The target was cyclic pyranopterin monophosphate synthase 2 from Mycobacterium tuberculosis, an enzyme of molybdenum cofactor biosynthesis. The site comprised a helical face and the edge of a neighbouring β-strand.

Target sequence: MARASGASDYRSGELSHQDERGAAHMVDITEKATTKRTAVAAGILRTSAQVVALISTGGLPKGDALATARVAGIMAAKRTSDLIPLCHQLALTGVDVDFTVGQLDIEITATVRSTDRTGVEMEALTAVSVAALTLYDMIKAVDPGALIDDIRVLHKEGGRRGTWTRR

Starting 76-residue minibinder: MKIVRLKSDDFEEIAENAEEIARELLKEYGLKFGDDDDKIFVFIFEKENEELAIIAWEDENGELEVSVSRTKFKKQ

Backbone model:
């Protein structure tokens, strides 16, 4: 069995997350510094003018779609390690879920904060994703063709690599 | 979950003081955390093209936790 040499650690062909048995494993973060971490993610529910009108007036059969999606997203962020097997459980200090209701879409934005050893971009993505699923569930009787689209990280900061912002 | 709808024209003051405002509203409306529909309370403040929501729940230690959420409605 060949051992990797320190002189060639950055070279292509070596896997940083795979041991000699080829098994996946969580990244060990025991020695990482605890810092303030923020991440922002966004996504879009693309739908119809009829759905947007119903959301704006509260006329949907299952009740208040935006309120329900807010709660779902916040709670999902807190449960990210239950859903994403290699994510560590983190103590979040803030989760905010915001919406912009356009003519044919609803943009969802989640901001997640913690003081911890790893970033919170997965928690932000999870919040957006579950808020989007919840919106779809609330509106699907009116527009089953609605599309969940463009789920992405917009911004993250507080790690050793500094701030990253999507162009 | 139970929702209370309110009106306000000062979202910045509400957002900056969300925990205090949530405590006052819980008392004013006689809302107490418990099971089922009493696990989460949402206070929605409305103005012309925007909403601000304070979401309130108890953490695992029984302490009040709040989140603030904004919605903007673009003109049609």
């Amino acid at each position: 069995m060949a051992r990797a040499s320190g002189a060639s650690d950055y070279r292509s062909g070596e896997l940083s997350h795979q041991d000699e048995r080829g098994a996946a494993h969580m990244v060990d973060i025991t020695e990482k510094a605890t810092t303030k971490r923020t991440a922002v993610a966004a996504g879009i529910l693309r739908t119809s003018a009829q759905v947007v009108a119903l959301i704006s007036t509260g006329g949907l059969p299952k009740g208040d779609a935006l309120a329900t999606a807010r709660v779902a997203g916040i709670m999902a962020a807190k449960r990210t390690s239950d859903l994403i097997p290699l994510c560590h459980q983190l103590a979040l200090t803030g989760v905010d879920v915001d919406f912009t209701v356009g003519q044919l879409d609803i943009e969802i934005t989640a901001t997640v904060r913690s003081t911890d050893r790893t970033g919170v971009e997965m928690e932000a993505l999870t919040a957006v994703s579950v808020a989007a699923l919840t919106l779809y569930d609330m509106i699907k009787a009116v527009d089953p063709g609605a599309l969940i689209d463009d789920i992405r990280v917009l911004h993250k900061e507080g790690g050793r690599r500094g701030t990253w912002t999507r162009r | 979950m139970k929702i209370v709808r309110l009106k306000s024209d000062d979202f910045e003051e509400i957002a900056e003081n969300a925990e205090e405002i949530a405590r006052e509203l819980l008392k004013e409306y006689g809302l107490k955390f418990g099971d089922d529909d009493d696990k989460i309370f949402v206070f929605i403040f409305e103005k012309e093209n925007e909403e601000l929501a304070i979401i309130a729940w108890e953490d695992e230690n029984g302490e009040l936790e709040v989140s603030v959420s904004r919605t903007k409605f673009k003109k049609q």

All structures and outcomes were computed, so experiments might show different effects on binding. Each design was made from, and compared with, the best sequence so far, termed the template.

## Design 1: M1→Q and E65→Q

With M1→Q and E65→Q, predicted affinity fell. The binder's N-terminal methionine had rested against target T68 and V71, whereas glutamine only hydrogen-bonded to T68. On binder strand 4, neutralising E65 removed a salt bridge to target K78. Either loss could have been responsible.

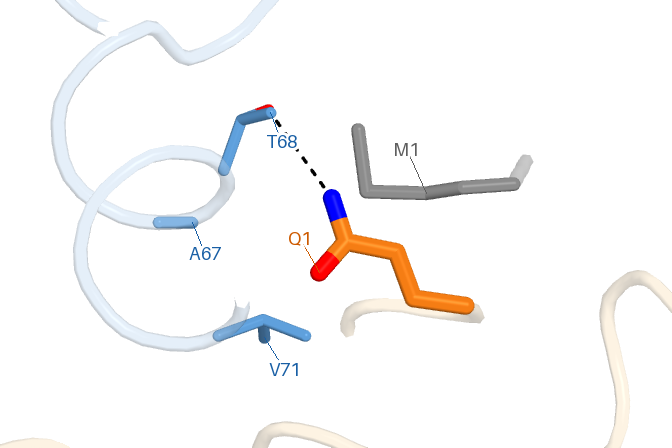
M1→Q beside target A67, T68 and V71, with the old side chain gray, the new one orange and target residues blue. Here and below, any dashes link polar atoms that lie close in one sampled model; only those that persist from model to model count as bonds in the text.

## Design 2: S69→K and F73→V

The strand 4 pair S69→K and F73→V underperformed severely in silico. Binder S69 had hydrogen-bonded to target R70 and the V97 backbone, while F73 lay against target S56, L66 and V101. The new complex could not be modelled reliably, leaving crowding by lysine and lost aromatic packing as conjectures.

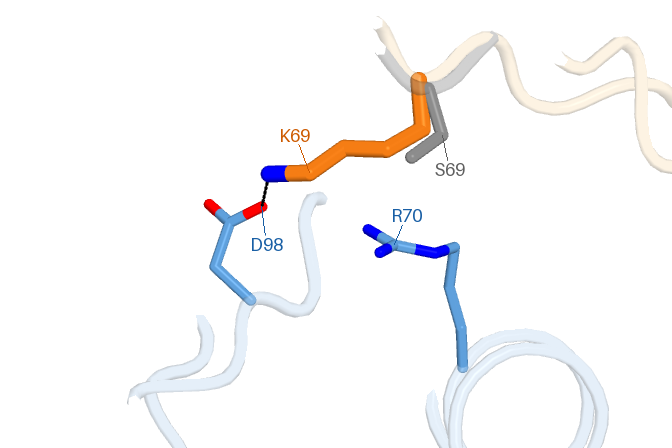
S69→K near target R70 and D98, with the old binder overlaid on the new pose.

## Design 3: K47→G and T71→V

Computed binding went down with K47→G and T71→V. On strand 4, valine preserved threonine's packing against target L66 and F99 but lacked the hydroxyl that had bonded to target R70. Binder position 47 made no lasting contact in either form, although glycine there may have destabilised strand 2.

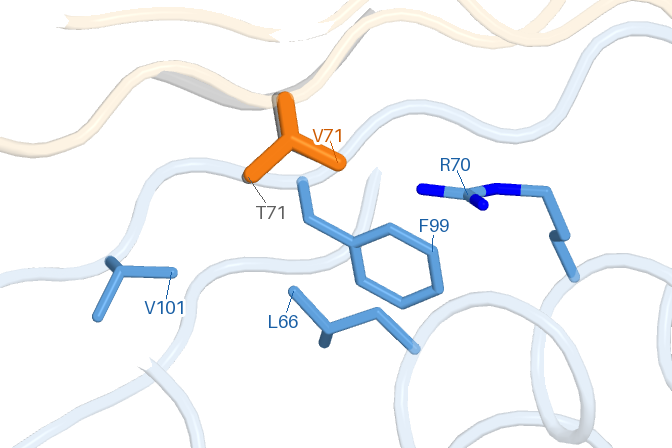
T71→V among target L66, R70, F99 and V101.

## Design 4: A53→S

A53→S, on strand 3, was superior by the score. Serine retained alanine's contact with target R70 and added a hydrogen bond, plausibly a good match for the polar arginine. That arginine also gained a bond to the backbone of binder R70 and lost one to binder S69. This design became the template.

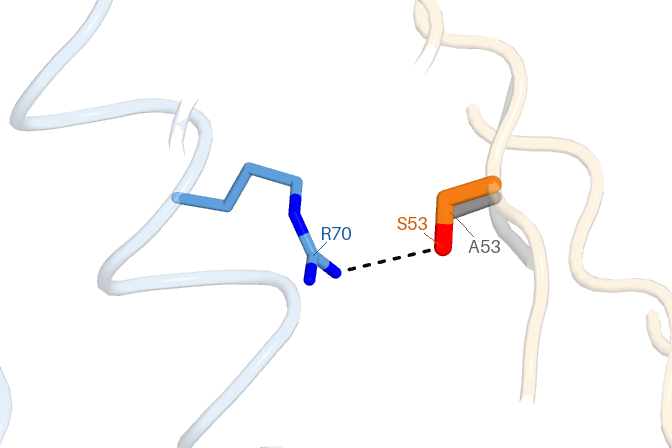
A53→S beside target R70.

## Design 5: K74→E

K74→E left predicted affinity essentially unchanged. In the binder's C-terminal loop, glutamate gave up the salt bridge to target E107 but maintained packing against T100 and G102 and a backbone bond with V101. Charge therefore seemed secondary here. The substitution was not adopted.

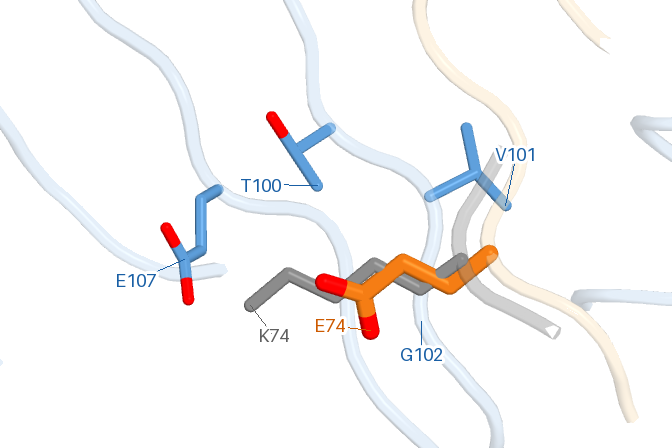
K74→E with target T100, V101, G102 and E107.

## Design 6: R5→K

R5→K, on strand 1, was inferior by the score. Despite the conserved charge, the salt bridge to target D64 disappeared, as did the bond from binder S53 to target R70. Arginine's longer reach and broader charged group may engage the aspartate more dependably.

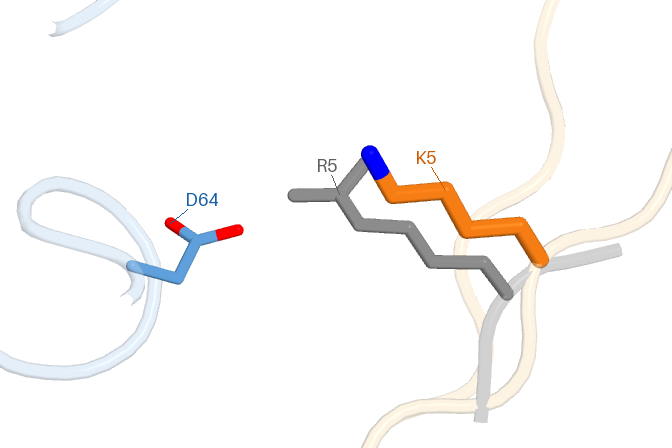
R5→K near target D64.

## Design 7: F73→K

Predicted affinity fell sharply with F73→K. The strand 4 phenylalanine had covered target S56, L66 and V101, whereas lysine merely grazed S56 and V101. A flexible, charged side chain was probably a poor replacement for a ring on this largely nonpolar patch.

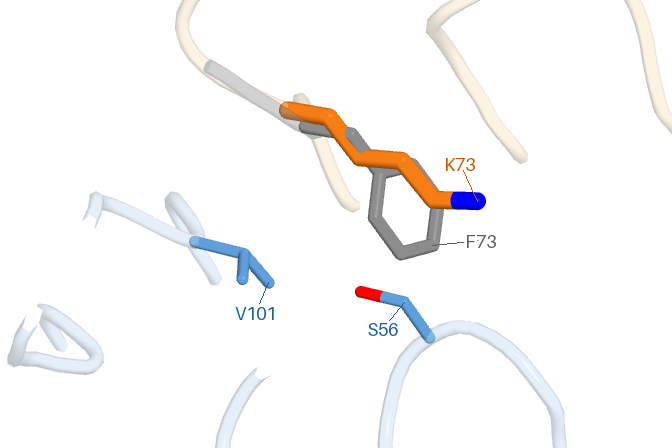
F73→K near target S56 and V101, with the old binder overlaid on the new pose.

## Design 8: W57→Y and R70→K

Computed binding held about level with W57→Y and R70→K. On strand 3, tyrosine met target I74, M75 and K78 as tryptophan had, suggesting that a smaller ring could serve. Binder position 70, on strand 4, kept its main-chain bonds to target R70, D98 and F99. Neither substitution was retained.

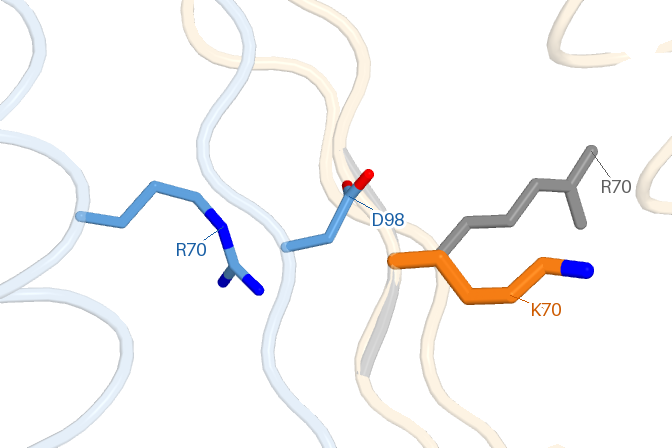
Binder R70→K beside target R70 and D98.

## Design 9: K75→Y and Q76→Y

The C-terminal substitutions K75→Y and Q76→Y underperformed in silico. Of the original pair, only Q76 had brushed target Q103. Now Y75 brushed it and Y76 bonded to it through the backbone, while binder K74 lost contact with target G102. The rings apparently found little surface to bury.

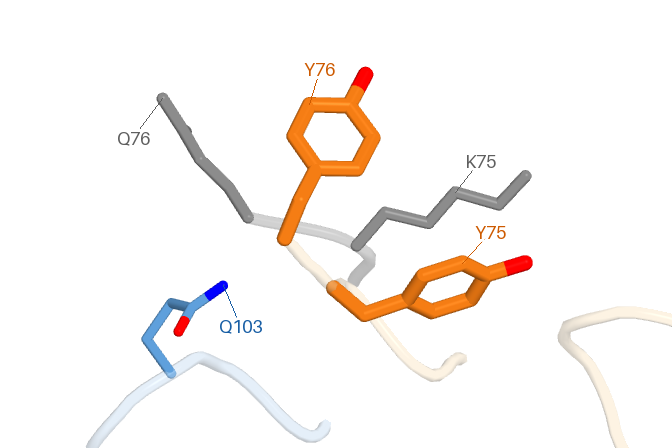
Q76→Y and K75→Y near target Q103.

## Design 10: I55→W

I55→W was far inferior by the score. Isoleucine on strand 3 had nestled against R70, V71 and I74 of the target helix. No dependable binding arrangement emerged for tryptophan, whose bulky indole may have exceeded the space between sheet and helix.

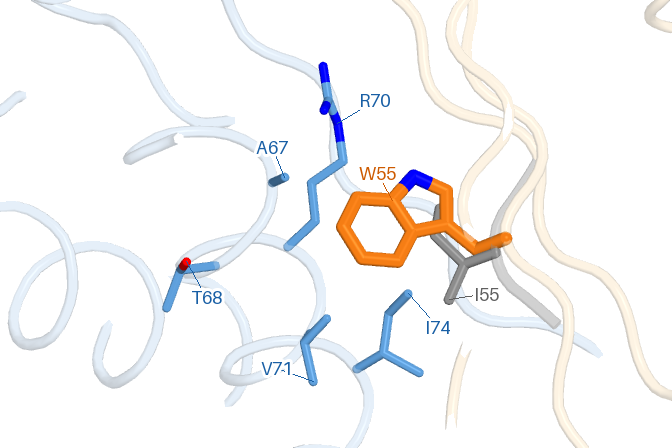
I55→W with target A67, T68, R70, V71 and I74.

## Design 11: R70→L

With binder R70→L, computed binding went down. Backbone bonds to target D98 and F99 persisted, but the one to target R70 was lost, and binder M1 left target V71. Because position 70 bonded through its main chain, the effect of a nonpolar side chain was probably indirect.

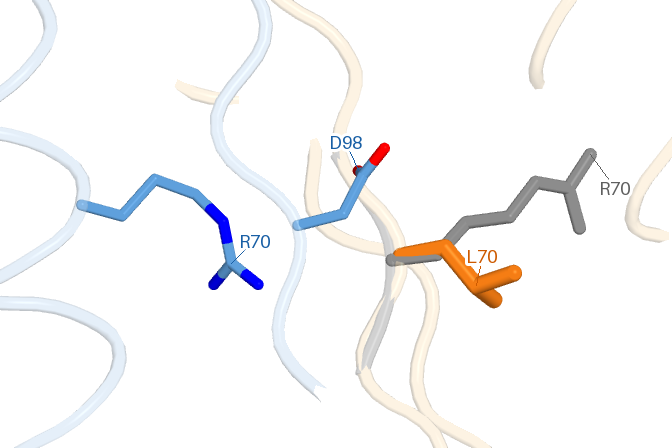
Binder R70→L near target R70 and D98, with the old binder overlaid on the new pose.

## Design 12: E48→D and R70→K

Predicted affinity fell when E48→D accompanied R70→K. Binder loop position 48 had no persistent target contact before or after, and K70 preserved arginine's backbone bonds. Binder M1 and T71 lost packing against target V71 and L66, respectively, but contacts at the substituted positions offered no explanation.

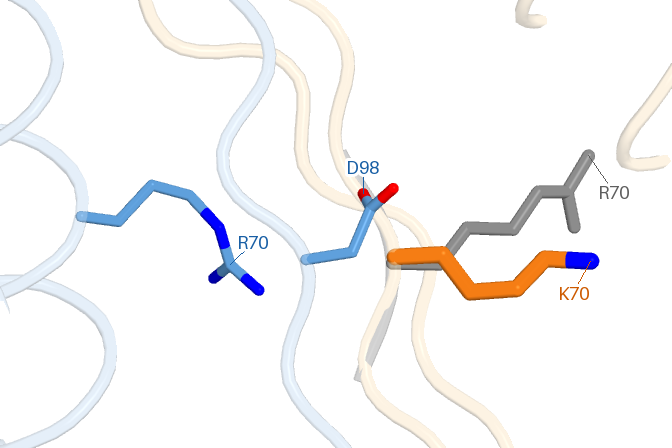
Binder R70→K with target R70 and D98.

## Design 13: R5→K and Q76→H

R5→K with Q76→H was slightly inferior by the score. This time lysine maintained the salt bridge to target D64. The terminal histidine lay against target Q103 and hydrogen-bonded to it, where glutamine had only skimmed it. These contacts did not account for the small decline.

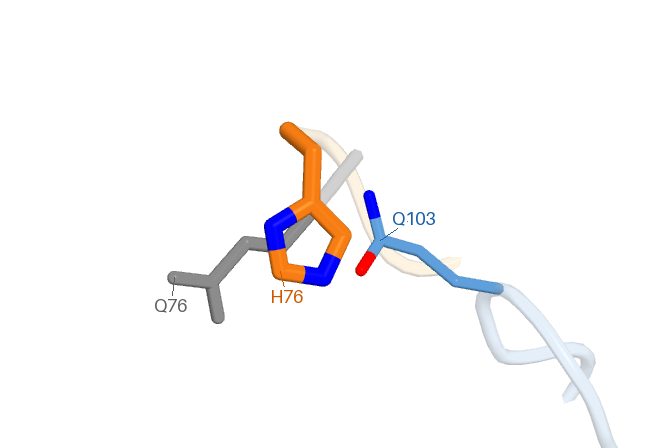
Q76→H beside target Q103.

## Design 14: I40→V

I40→V outperformed the template in silico. Both residues reached from strand 2 to target V71, and no other contact changed. Valine, one carbon smaller but still β-branched and nonpolar, may have fitted more comfortably, though the contacts gave no clear reason. It was carried forward alongside S53.

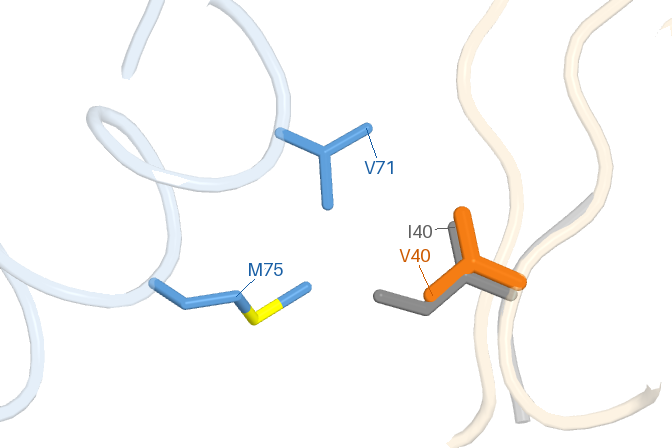
I40→V near target V71 and M75.

## Design 15: L6→F and S69→G

Predicted affinity rose with L6→F and S69→G. Binder position 6, on strand 1, had no stable target contact in either form. Glycine surrendered serine's packing against target R70 and its bond to the V97 backbone, only lightly touching these residues and D98. It may have eased a tight fit, or phenylalanine may have improved the binder's own packing. Both entered the template, with their contributions unresolved.

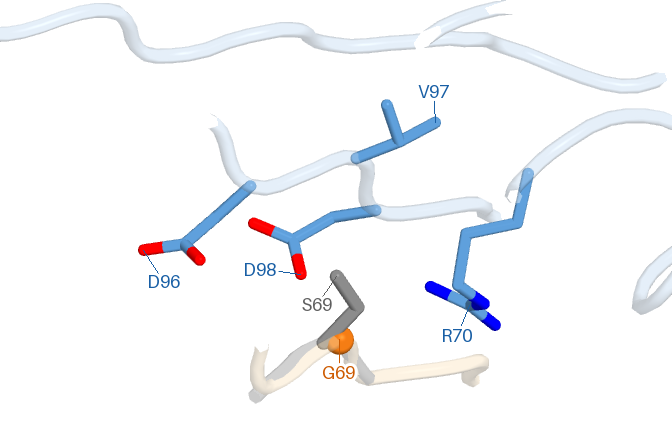
S69→G with target R70, D96, V97 and D98.

## Design 16: R70→K

Alone, binder R70→K was comparable to the template by the score. Backbone bonds to target D98 and F99 remained, and another formed to target R70. This tolerance hinted that E48→D had contributed to the decline in design 12, albeit on a different template. Arginine was kept.

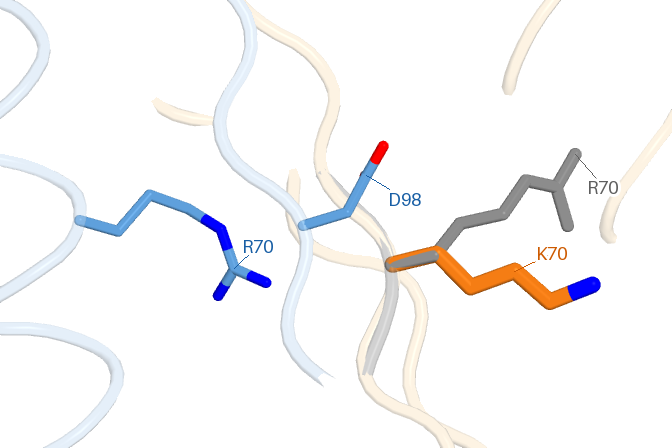
Binder R70→K near target R70 and D98, with the old binder overlaid on the new pose.

## Design 17: I44→R and G69→D

Computed binding went down steeply with I44→R and G69→D. Binder I44, on strand 2, had made marginal contact with target D64, as G69 had with target R70, V97 and D98. The altered binder could not be placed with confidence. A charged side chain against the target strand may have been disruptive, as in design 2, but neither design isolated position 69.

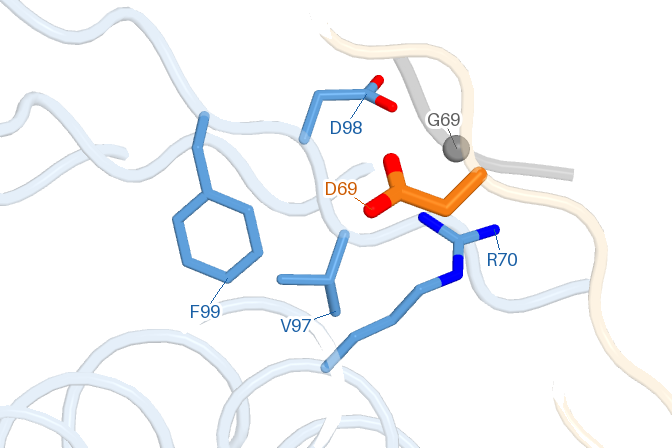
G69→D among target R70, V97, D98 and F99.

## Design 18: V68→R

V68→R, on strand 4, made little difference to predicted affinity. Valine's backbone bond to target D96 was lost, and arginine approached the similarly charged target R113. Binder M1 regained contact with target V71, possibly compensating. The template was retained.

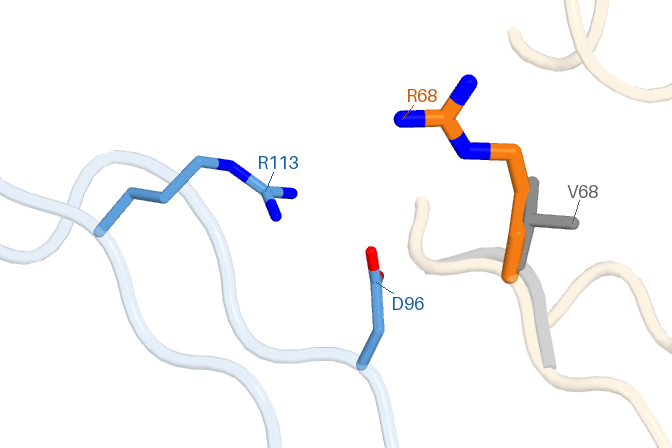
V68→R near target D96 and R113.

## Final design and site preferences

Design 15 was the best overall and far superior to the starting sequence by the score. It carried L6→F, I40→V, A53→S and S69→G, and its interface was predicted with confidence.

Final sequence: MKIVRFKSDDFEEIAENAEEIARELLKEYGLKFGDDDDKVFVFIFEKENEELSIIAWEDENGELEVSVGRTKFKKQ

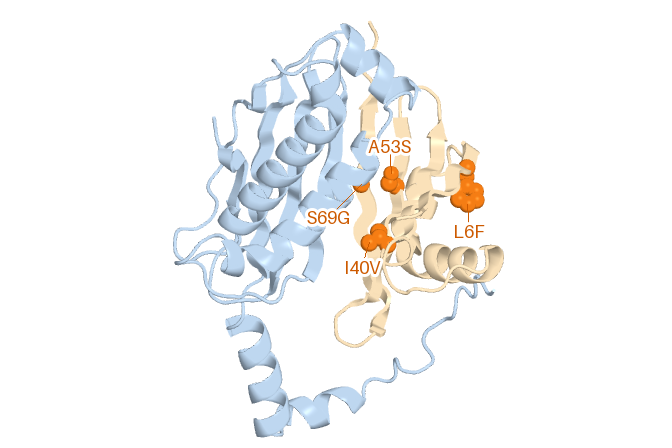
The final complex, with the target pale blue, the binder pale orange and side chains that differ from the start as orange spheres.

The predictions favoured a binder whose strand 4 and following loop paired with the target's strand edge, through backbone bonds from positions 68, 70, 72 and 74 to target D96, D98, F99 and V101. Alongside these, they favoured phenylalanine at binder 73, against target S56 and V101, and small hydroxyl-bearing residues at 53 and probably 71, around target R70. The target helix was best matched by compact nonpolar residues at binder 40 and 55, with an aromatic ring at 57. Binder R5 and E65 supplied flanking salt bridges to target D64 and K78.

In the models, binder position 70 accepted arginine or lysine, and 74 accepted either charge. The choices to avoid were tryptophan at 55, lysine at 73 and, less severely, leucine at 70, lysine at 5 and paired tyrosines at the C-terminus. On the evidence of paired substitutions only, the predictions also favoured keeping position 69 very small and uncharged.